User: Which surface does the binder cover on this target, an AhpC/TSA family protein from Paenibacillus?

Target: MVNDAGVLKNSHMKFFKSPRNFNVEAGDYFKNFVVNESGLKMYDLIKREHLLAIFLSIDCPTCEDSLHIIDSYSLKKPDVNIAVFINADDVTTQLLNDYYKGRIFISSVGKERMKDELQVFSFPRGFMLNKYGQVLRSEVCGADFAMDMLLMPLRKLSI

Starting binder: MKKEIAEELIEILKDGAEEMRELAEKYKDNEEVRELGLAMAEELEETADELQEALDEDDDALSKFEIDEDSIPALKRRIENYADMLLDRAER

Predicted complex (target, then binder):
Amino acid sequence: MVNDAGVLKNSHMKFFKSPRNFNVEAGDYFKNFVVNESGLKMYDLIKREHLLAIFLSIDCPTCEDSLHIIDSYSLKKPDVNIAVFINADDVTTQLLNDYYKGRIFISSVGKERMKDELQVFSFPRGFMLNKYGQVLRSEVCGADFAMDMLLMPLRKLSI
Amino acid sequence: MKKEIAEELIEILKDGAEEMRELAEKYKDNEEVRELGLAMAEELEETADELQEALDEDDDALSKFEIDEDSIPALKRRIENYADMLLDRAER
Repeated sequence: MVNDAGVLKNSHMKFFKSPRNFNVEAGDYFKNFVVNESGLKMYDLIKREHLLAIFLSIDCPTCEDSLHIIDSYSLKKPDVNIAVFINADDVTTQLLNDYYKGRIFISSVGKERMKDELQVFSFPRGFMLNKYGQVLRSEVCGADFAMDMLLMPLRKLSI
Repeated sequence: MKKEIAEELIEILKDGAEEMRELAEKYKDNEEVRELGLAMAEELEETADELQEALDEDDDALSKFEIDEDSIPALKRRIENYADMLLDRAER
């Protein structure tokens, strides 16, 4: 249940279970990691009380589908604040930045950082964050249905 | 045993709630930190109350929480993460 401050309350069962291996899940606070060489941090990307953070890798077969879906959603839902963190070289990352024309934030993040620092082990993976960086929803996001599920928390924010 | 684990978890939850309230007060001029810290404290206190109620009732009520020795370090890590998030937010 999300309270008046927009914070998702964890159930008592989640508090007492040994950590589920390796995955950030709803209720957790995503790490405020440095996203690029300028020193920008992930929470600095939160706007309009949310951030849809999507993690991709160039060697992931279904991540191309995710990029097409993100393209479509960024056009039809321009108020959704989207960031993509992709395991790719600088040239590929720049080509993607040019393609989206500033509709989404894109930065290169190495796969080992995603695994070791951020506990993101599978791709494509999406997280809807509230203004505090708390995960409201997480999905494997290679399909339109998964994207719709990731966006559901925004209905309560009237976006 | 589970009763002893539950008693330790309750103490950790209550100490953690106090810590969140102290951080919320320390950084009260930052409304987001104040609001988040108070919400975290309420969550920890409510959880402590639920576990205390089960502890006071009987062993069957307590068994439904499925706690074990690993619950203690997991809870400590979660509370540490809460404090880290508040401090990171306060320093923005």

Reply: The site is mostly loops, with short helical stretches, and mixes aromatic, polar and charged side chains. The starting design, a helical minibinder of 92 residues, has no reliable placement on the target. All structures and binding outcomes here come from computation, not measurement.

User: What does Glu66Asn do, in a binder loop?

Reply: Predicted binding is essentially unchanged. The substitution removes a negative charge, but neither version settles into a dependable pose, so there are no contacts to compare.

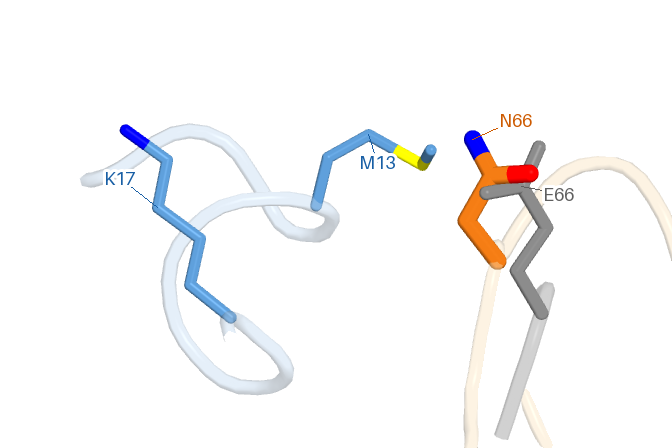
Glu66Asn near target Met13 and Lys17, with the old side chain gray, the new one orange and target residues blue. Dashes in these pictures mark polar contacts in a single prediction; only those that persist from model to model count as bonds in the text.

User: And Tyr82Trp, in the binder's fourth helix?

Reply: The prediction stays level. With the larger ring, the binder's placement remains uncertain.

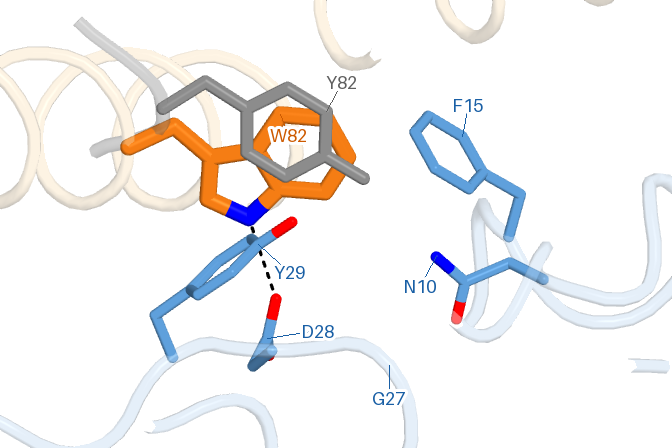
Tyr82Trp, with target Asn10, Phe15 and Tyr29.

User: What about Arg89Glu, near that helix's end?

Reply: This mutant comes out behind the start in the prediction. The charge is reversed, but without a trustworthy pose no contact can explain the loss.

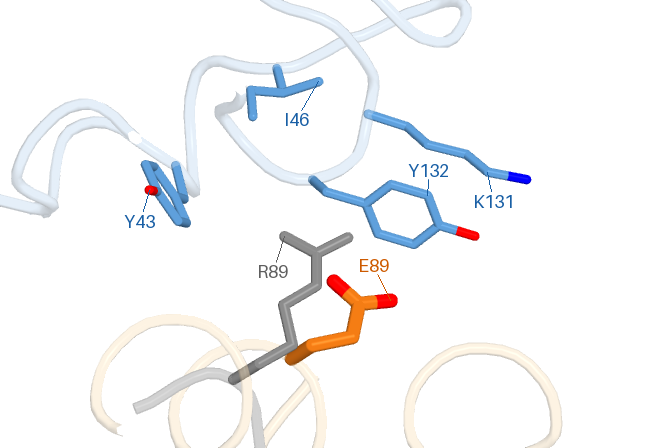
Arg89Glu, with target Tyr43, Lys131 and Tyr132.

User: How does Asp88Tyr fare, next door?

Reply: It is predicted to strengthen binding greatly, and becomes the best design so far. A defined pose appears, with the new tyrosine lying against target Tyr43 and hydrogen bonding to target Asp44. Replacing a negative charge beside that aspartate with a ring that can donate a hydrogen bond plausibly helps this design settle.

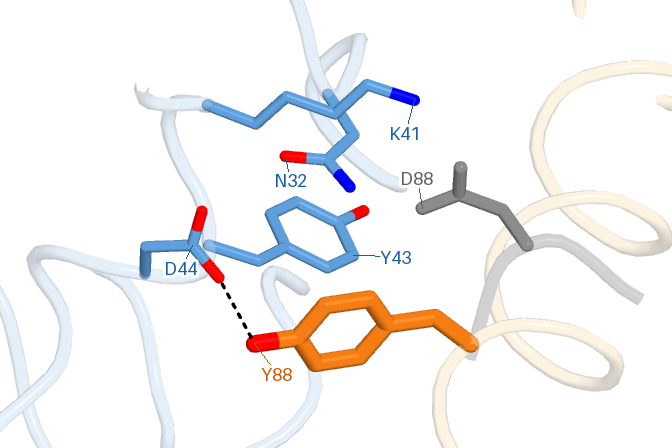
Asp88Tyr, with target Tyr43 and Asp44.

User: Keeping Tyr88, what does Leu9His do in the first helix?

Reply: The modelled interface deteriorates sharply. Both side chains touch target Phe16, but polar histidine is probably a poorer partner for that greasy ring. Contacts also rearrange: binder Leu44 moves from target His12 to Phe15, and binder Phe65 loses target Lys17.

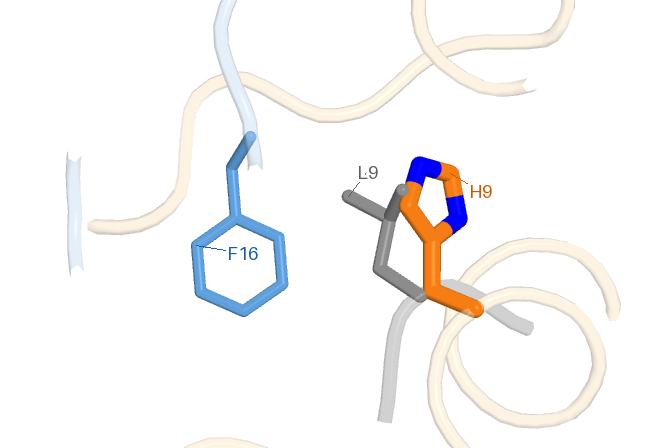
Leu9His, with target Phe16.

User: And Asn81Leu, back in the fourth helix?

Reply: That brings a large predicted loss. Asparagine hydrogen bonds to the backbone of target Tyr29 and rests against both that residue and target Lys31. Leucine, whose side chain cannot hydrogen bond, keeps only Lys31, suggesting a poor match for this partly polar spot.

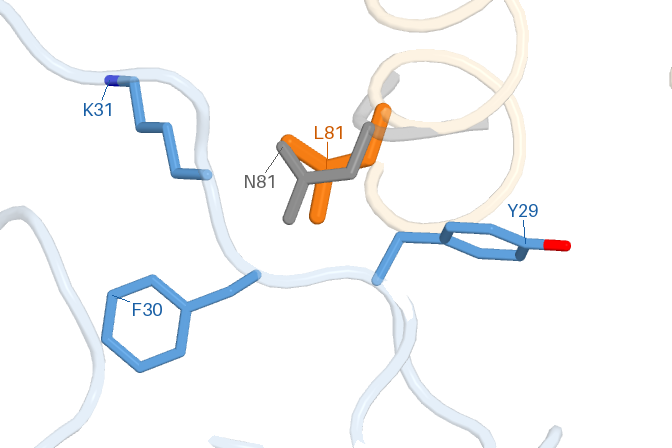
Asn81Leu, with target Tyr29, Phe30 and Lys31.

User: What happens with Met85Pro, in the same helix?

Reply: The modelled interface improves greatly, making Met85Pro/Asp88Tyr the best design so far. Proline touches the same target residues as methionine: Tyr29, Tyr43 and Tyr132. The pose shifts, however. Binder Glu43 gains a salt bridge to target Lys14, binder Glu50 a hydrogen bond to target His12, and binder Asp70 a contact with target Phe22, while a few other contacts go. Proline often disrupts helices, but here its compact ring may seat the helix better against the tyrosines.

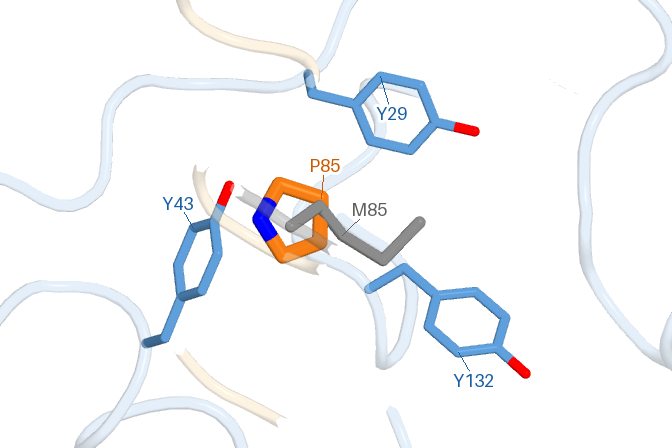
Met85Pro, with target Tyr29, Tyr43 and Tyr132.

User: With both substitutions carried forward, how does Arg78Met do in that helix?

Reply: It is predicted to diminish binding. Arginine forms a salt bridge with target Asp28, hydrogen bonds to the backbone of target Lys14 and Asn23, and leans on target Phe15. Methionine instead lies against target Phe22, Val24, Asp28 and Gln119, which apparently cannot make up for the polar bonds.

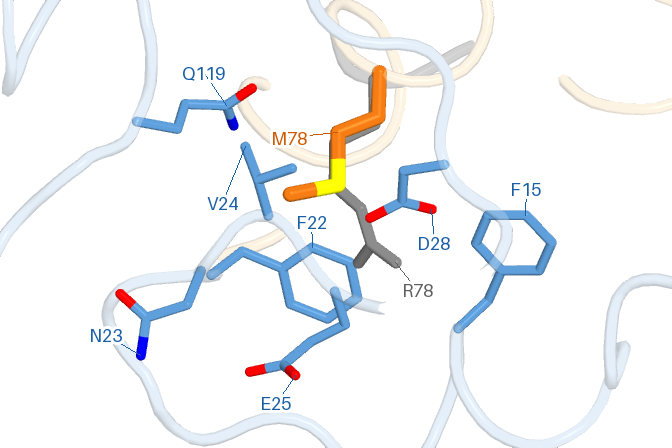
Arg78Met, with target Phe15, Phe22, Asn23, Val24, Asp28 and Gln119.

User: What about Tyr88Ile?

Reply: It comes out behind the best design so far in the prediction. Isoleucine still meets target Tyr43 but gives up the packing and hydrogen bond with target Asp44, which also loses its salt bridge to binder Arg92. A branched, wholly nonpolar side chain may be an awkward neighbor for that carboxylate.

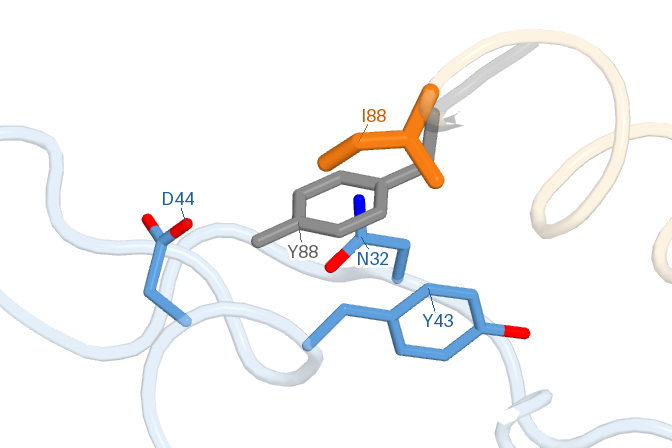
Tyr88Ile, with target Asn32, Tyr43 and Asp44.

User: How does Arg89Glu behave in this background?

Reply: This time predicted binding holds steady. Arginine hydrogen bonds to the backbone of target Lys131 and touches target Tyr132, whereas glutamate makes no lasting contact. Those interactions seem dispensable, and the earlier penalty evidently depends on the surrounding design.

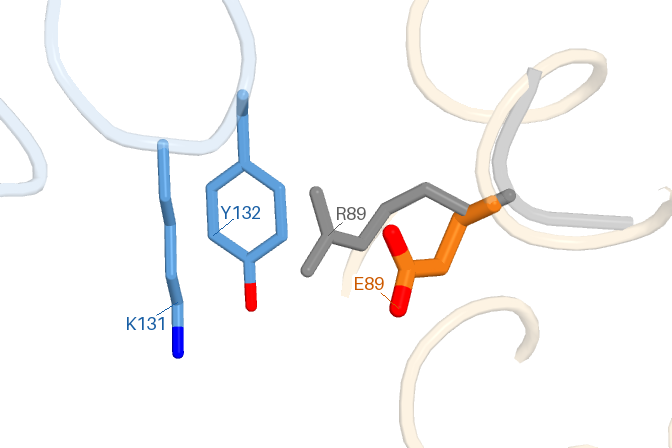
Arg89Glu, with target Lys131 and Tyr132.

User: And Ala74Ser, earlier in the helix?

Reply: There is no clear predicted gain or loss. Serine stays against target Phe22, though the hydrogen bond from the binder's backbone to target Gln119 disappears. Binder Tyr82 picks up target Phe15, which may compensate.

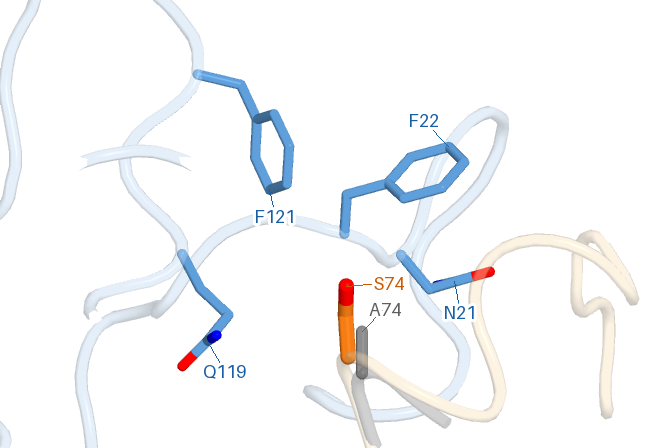
Ala74Ser, with target Phe22 and Gln119.

User: What about a larger side chain there, Ala74Leu?

Reply: The prediction again shows little difference. Leucine touches target Phe22 and Gln119, without alanine's backbone hydrogen bond. There seems to be room for bulk, but no reward for it.

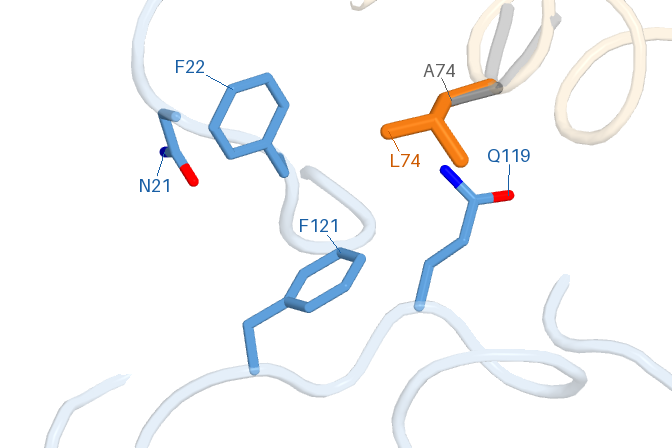
Ala74Leu, with target Phe22 and Gln119.

User: What does Asn81Glu do?

Reply: It is predicted to weaken binding severely. In this pose, asparagine and glutamate both simply rest against target Lys31, and no salt bridge forms, so the contacts don't explain the drop. Taken with the leucine mutant, it suggests a need for a small, neutral, polar side chain.

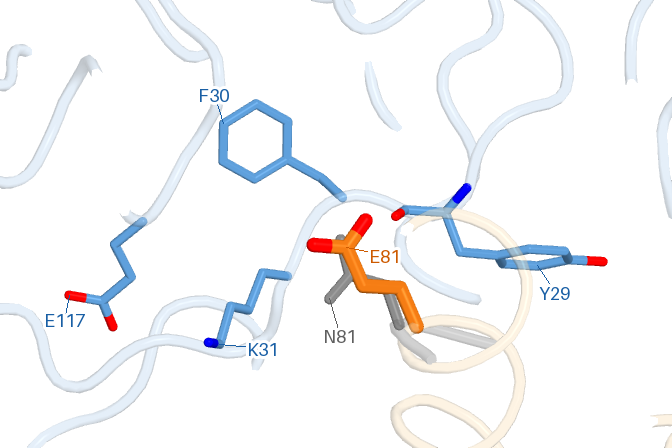
Asn81Glu, with target Tyr29, Lys31 and Glu117.

User: How does Tyr88His compare?

Reply: It comes out about even in the prediction. Histidine keeps a ring against target Tyr43, while target Asp44 loses its bonds to binder positions 88 and 92. Isoleucine loses those too, so their absence alone cannot account for its penalty.

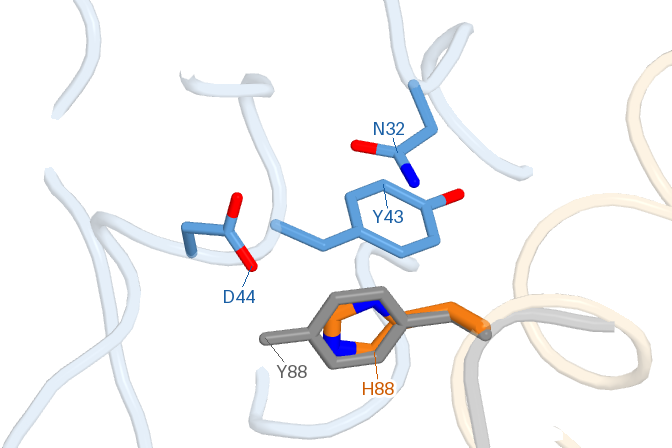
Tyr88His, with target Tyr43 and Asp44.

User: And Arg89Ile?

Reply: The modelled interface is about as good as before. Isoleucine retains target Tyr132 and drops the hydrogen bond to target Lys131, further evidence that this position is permissive here.

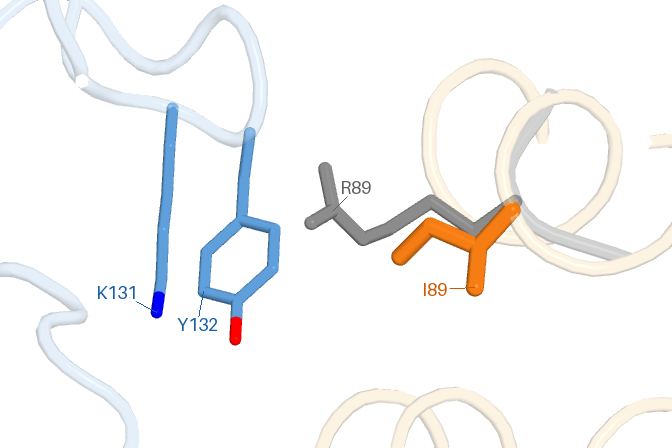
Arg89Ile, with target Lys131 and Tyr132.

User: What about Tyr88Asp, which restores the starting residue?

Reply: Predicted binding hardly moves. Aspartate touches target Tyr43 despite sitting near the like charge of target Asp44, and binder Arg92 switches from Asp44 to the backbone of Tyr43. Tyrosine's large early benefit does not carry over, perhaps because Pro85 now holds the pose without it.

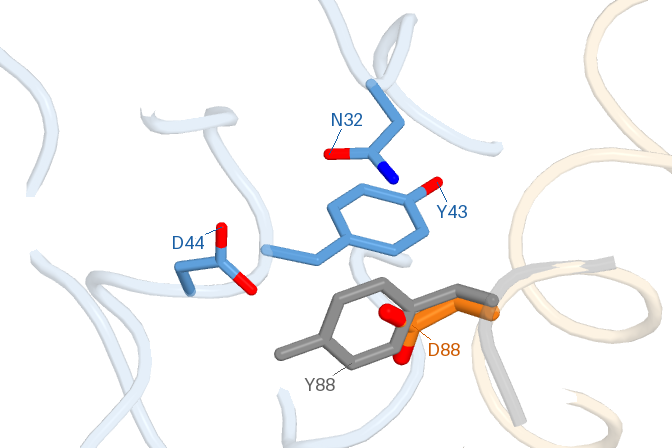
Tyr88Asp, with target Tyr43 and Asp44.

User: What does Tyr82Thr do?

Reply: The result is a predicted loss. Tyrosine packs against target Tyr29 and hydrogen bonds to target Lys14. Threonine keeps Tyr29 but is probably too short to reach the lysine. Bulky tryptophan makes no difference earlier, though that comparison lacks a reliable pose.

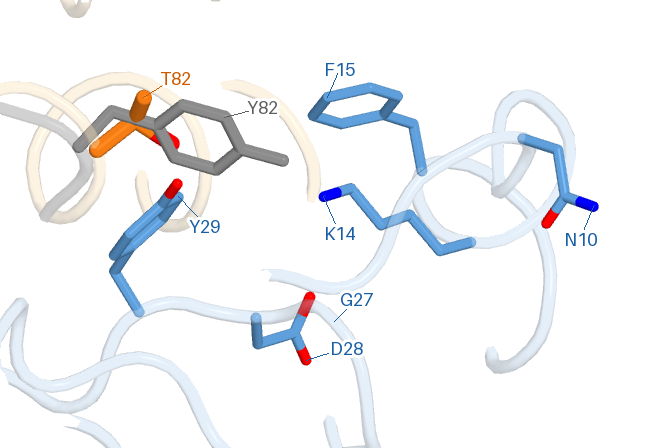
Tyr82Thr, with target Lys14 and Tyr29.

User: Which design is best overall?

Reply: Met85Pro/Asp88Tyr, which comes out far ahead of the start in the prediction and has a confidently modelled interface.

Final binder: MKKEIAEELIEILKDGAEEMRELAEKYKDNEEVRELGLAMAEELEETADELQEALDEDDDALSKFEIDEDSIPALKRRIENYADPLLYRAER

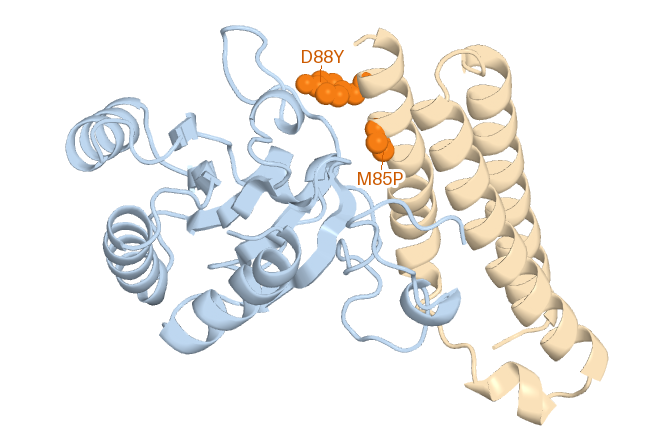
The final complex, with the target pale blue, the binder pale orange and the substituted side chains as orange spheres.

User: So what does this target want from a binder?

Reply: The predictions favor a helix laid across the target's aromatic loops, with binder positions 78, 81, 82 and 85 carrying the interface. They prefer compact proline at 85 among target Tyr29, Tyr43 and Tyr132, arginine at 78 for target Asp28 and the nearby backbone, small neutral asparagine at 81 beside target Lys31, and tyrosine at 82 spanning target Tyr29 and Lys14. On the binder's first helix, they favor nonpolar leucine at 9 against target Phe16.

At binder position 88, tyrosine helps establish the modelled pose, but histidine or aspartate serves about as well once Pro85 is present, and positions 74 and 89 then accept varied side chains too. The predictions argue against histidine at 9, methionine at 78, leucine or glutamate at 81, threonine at 82 and isoleucine at 88.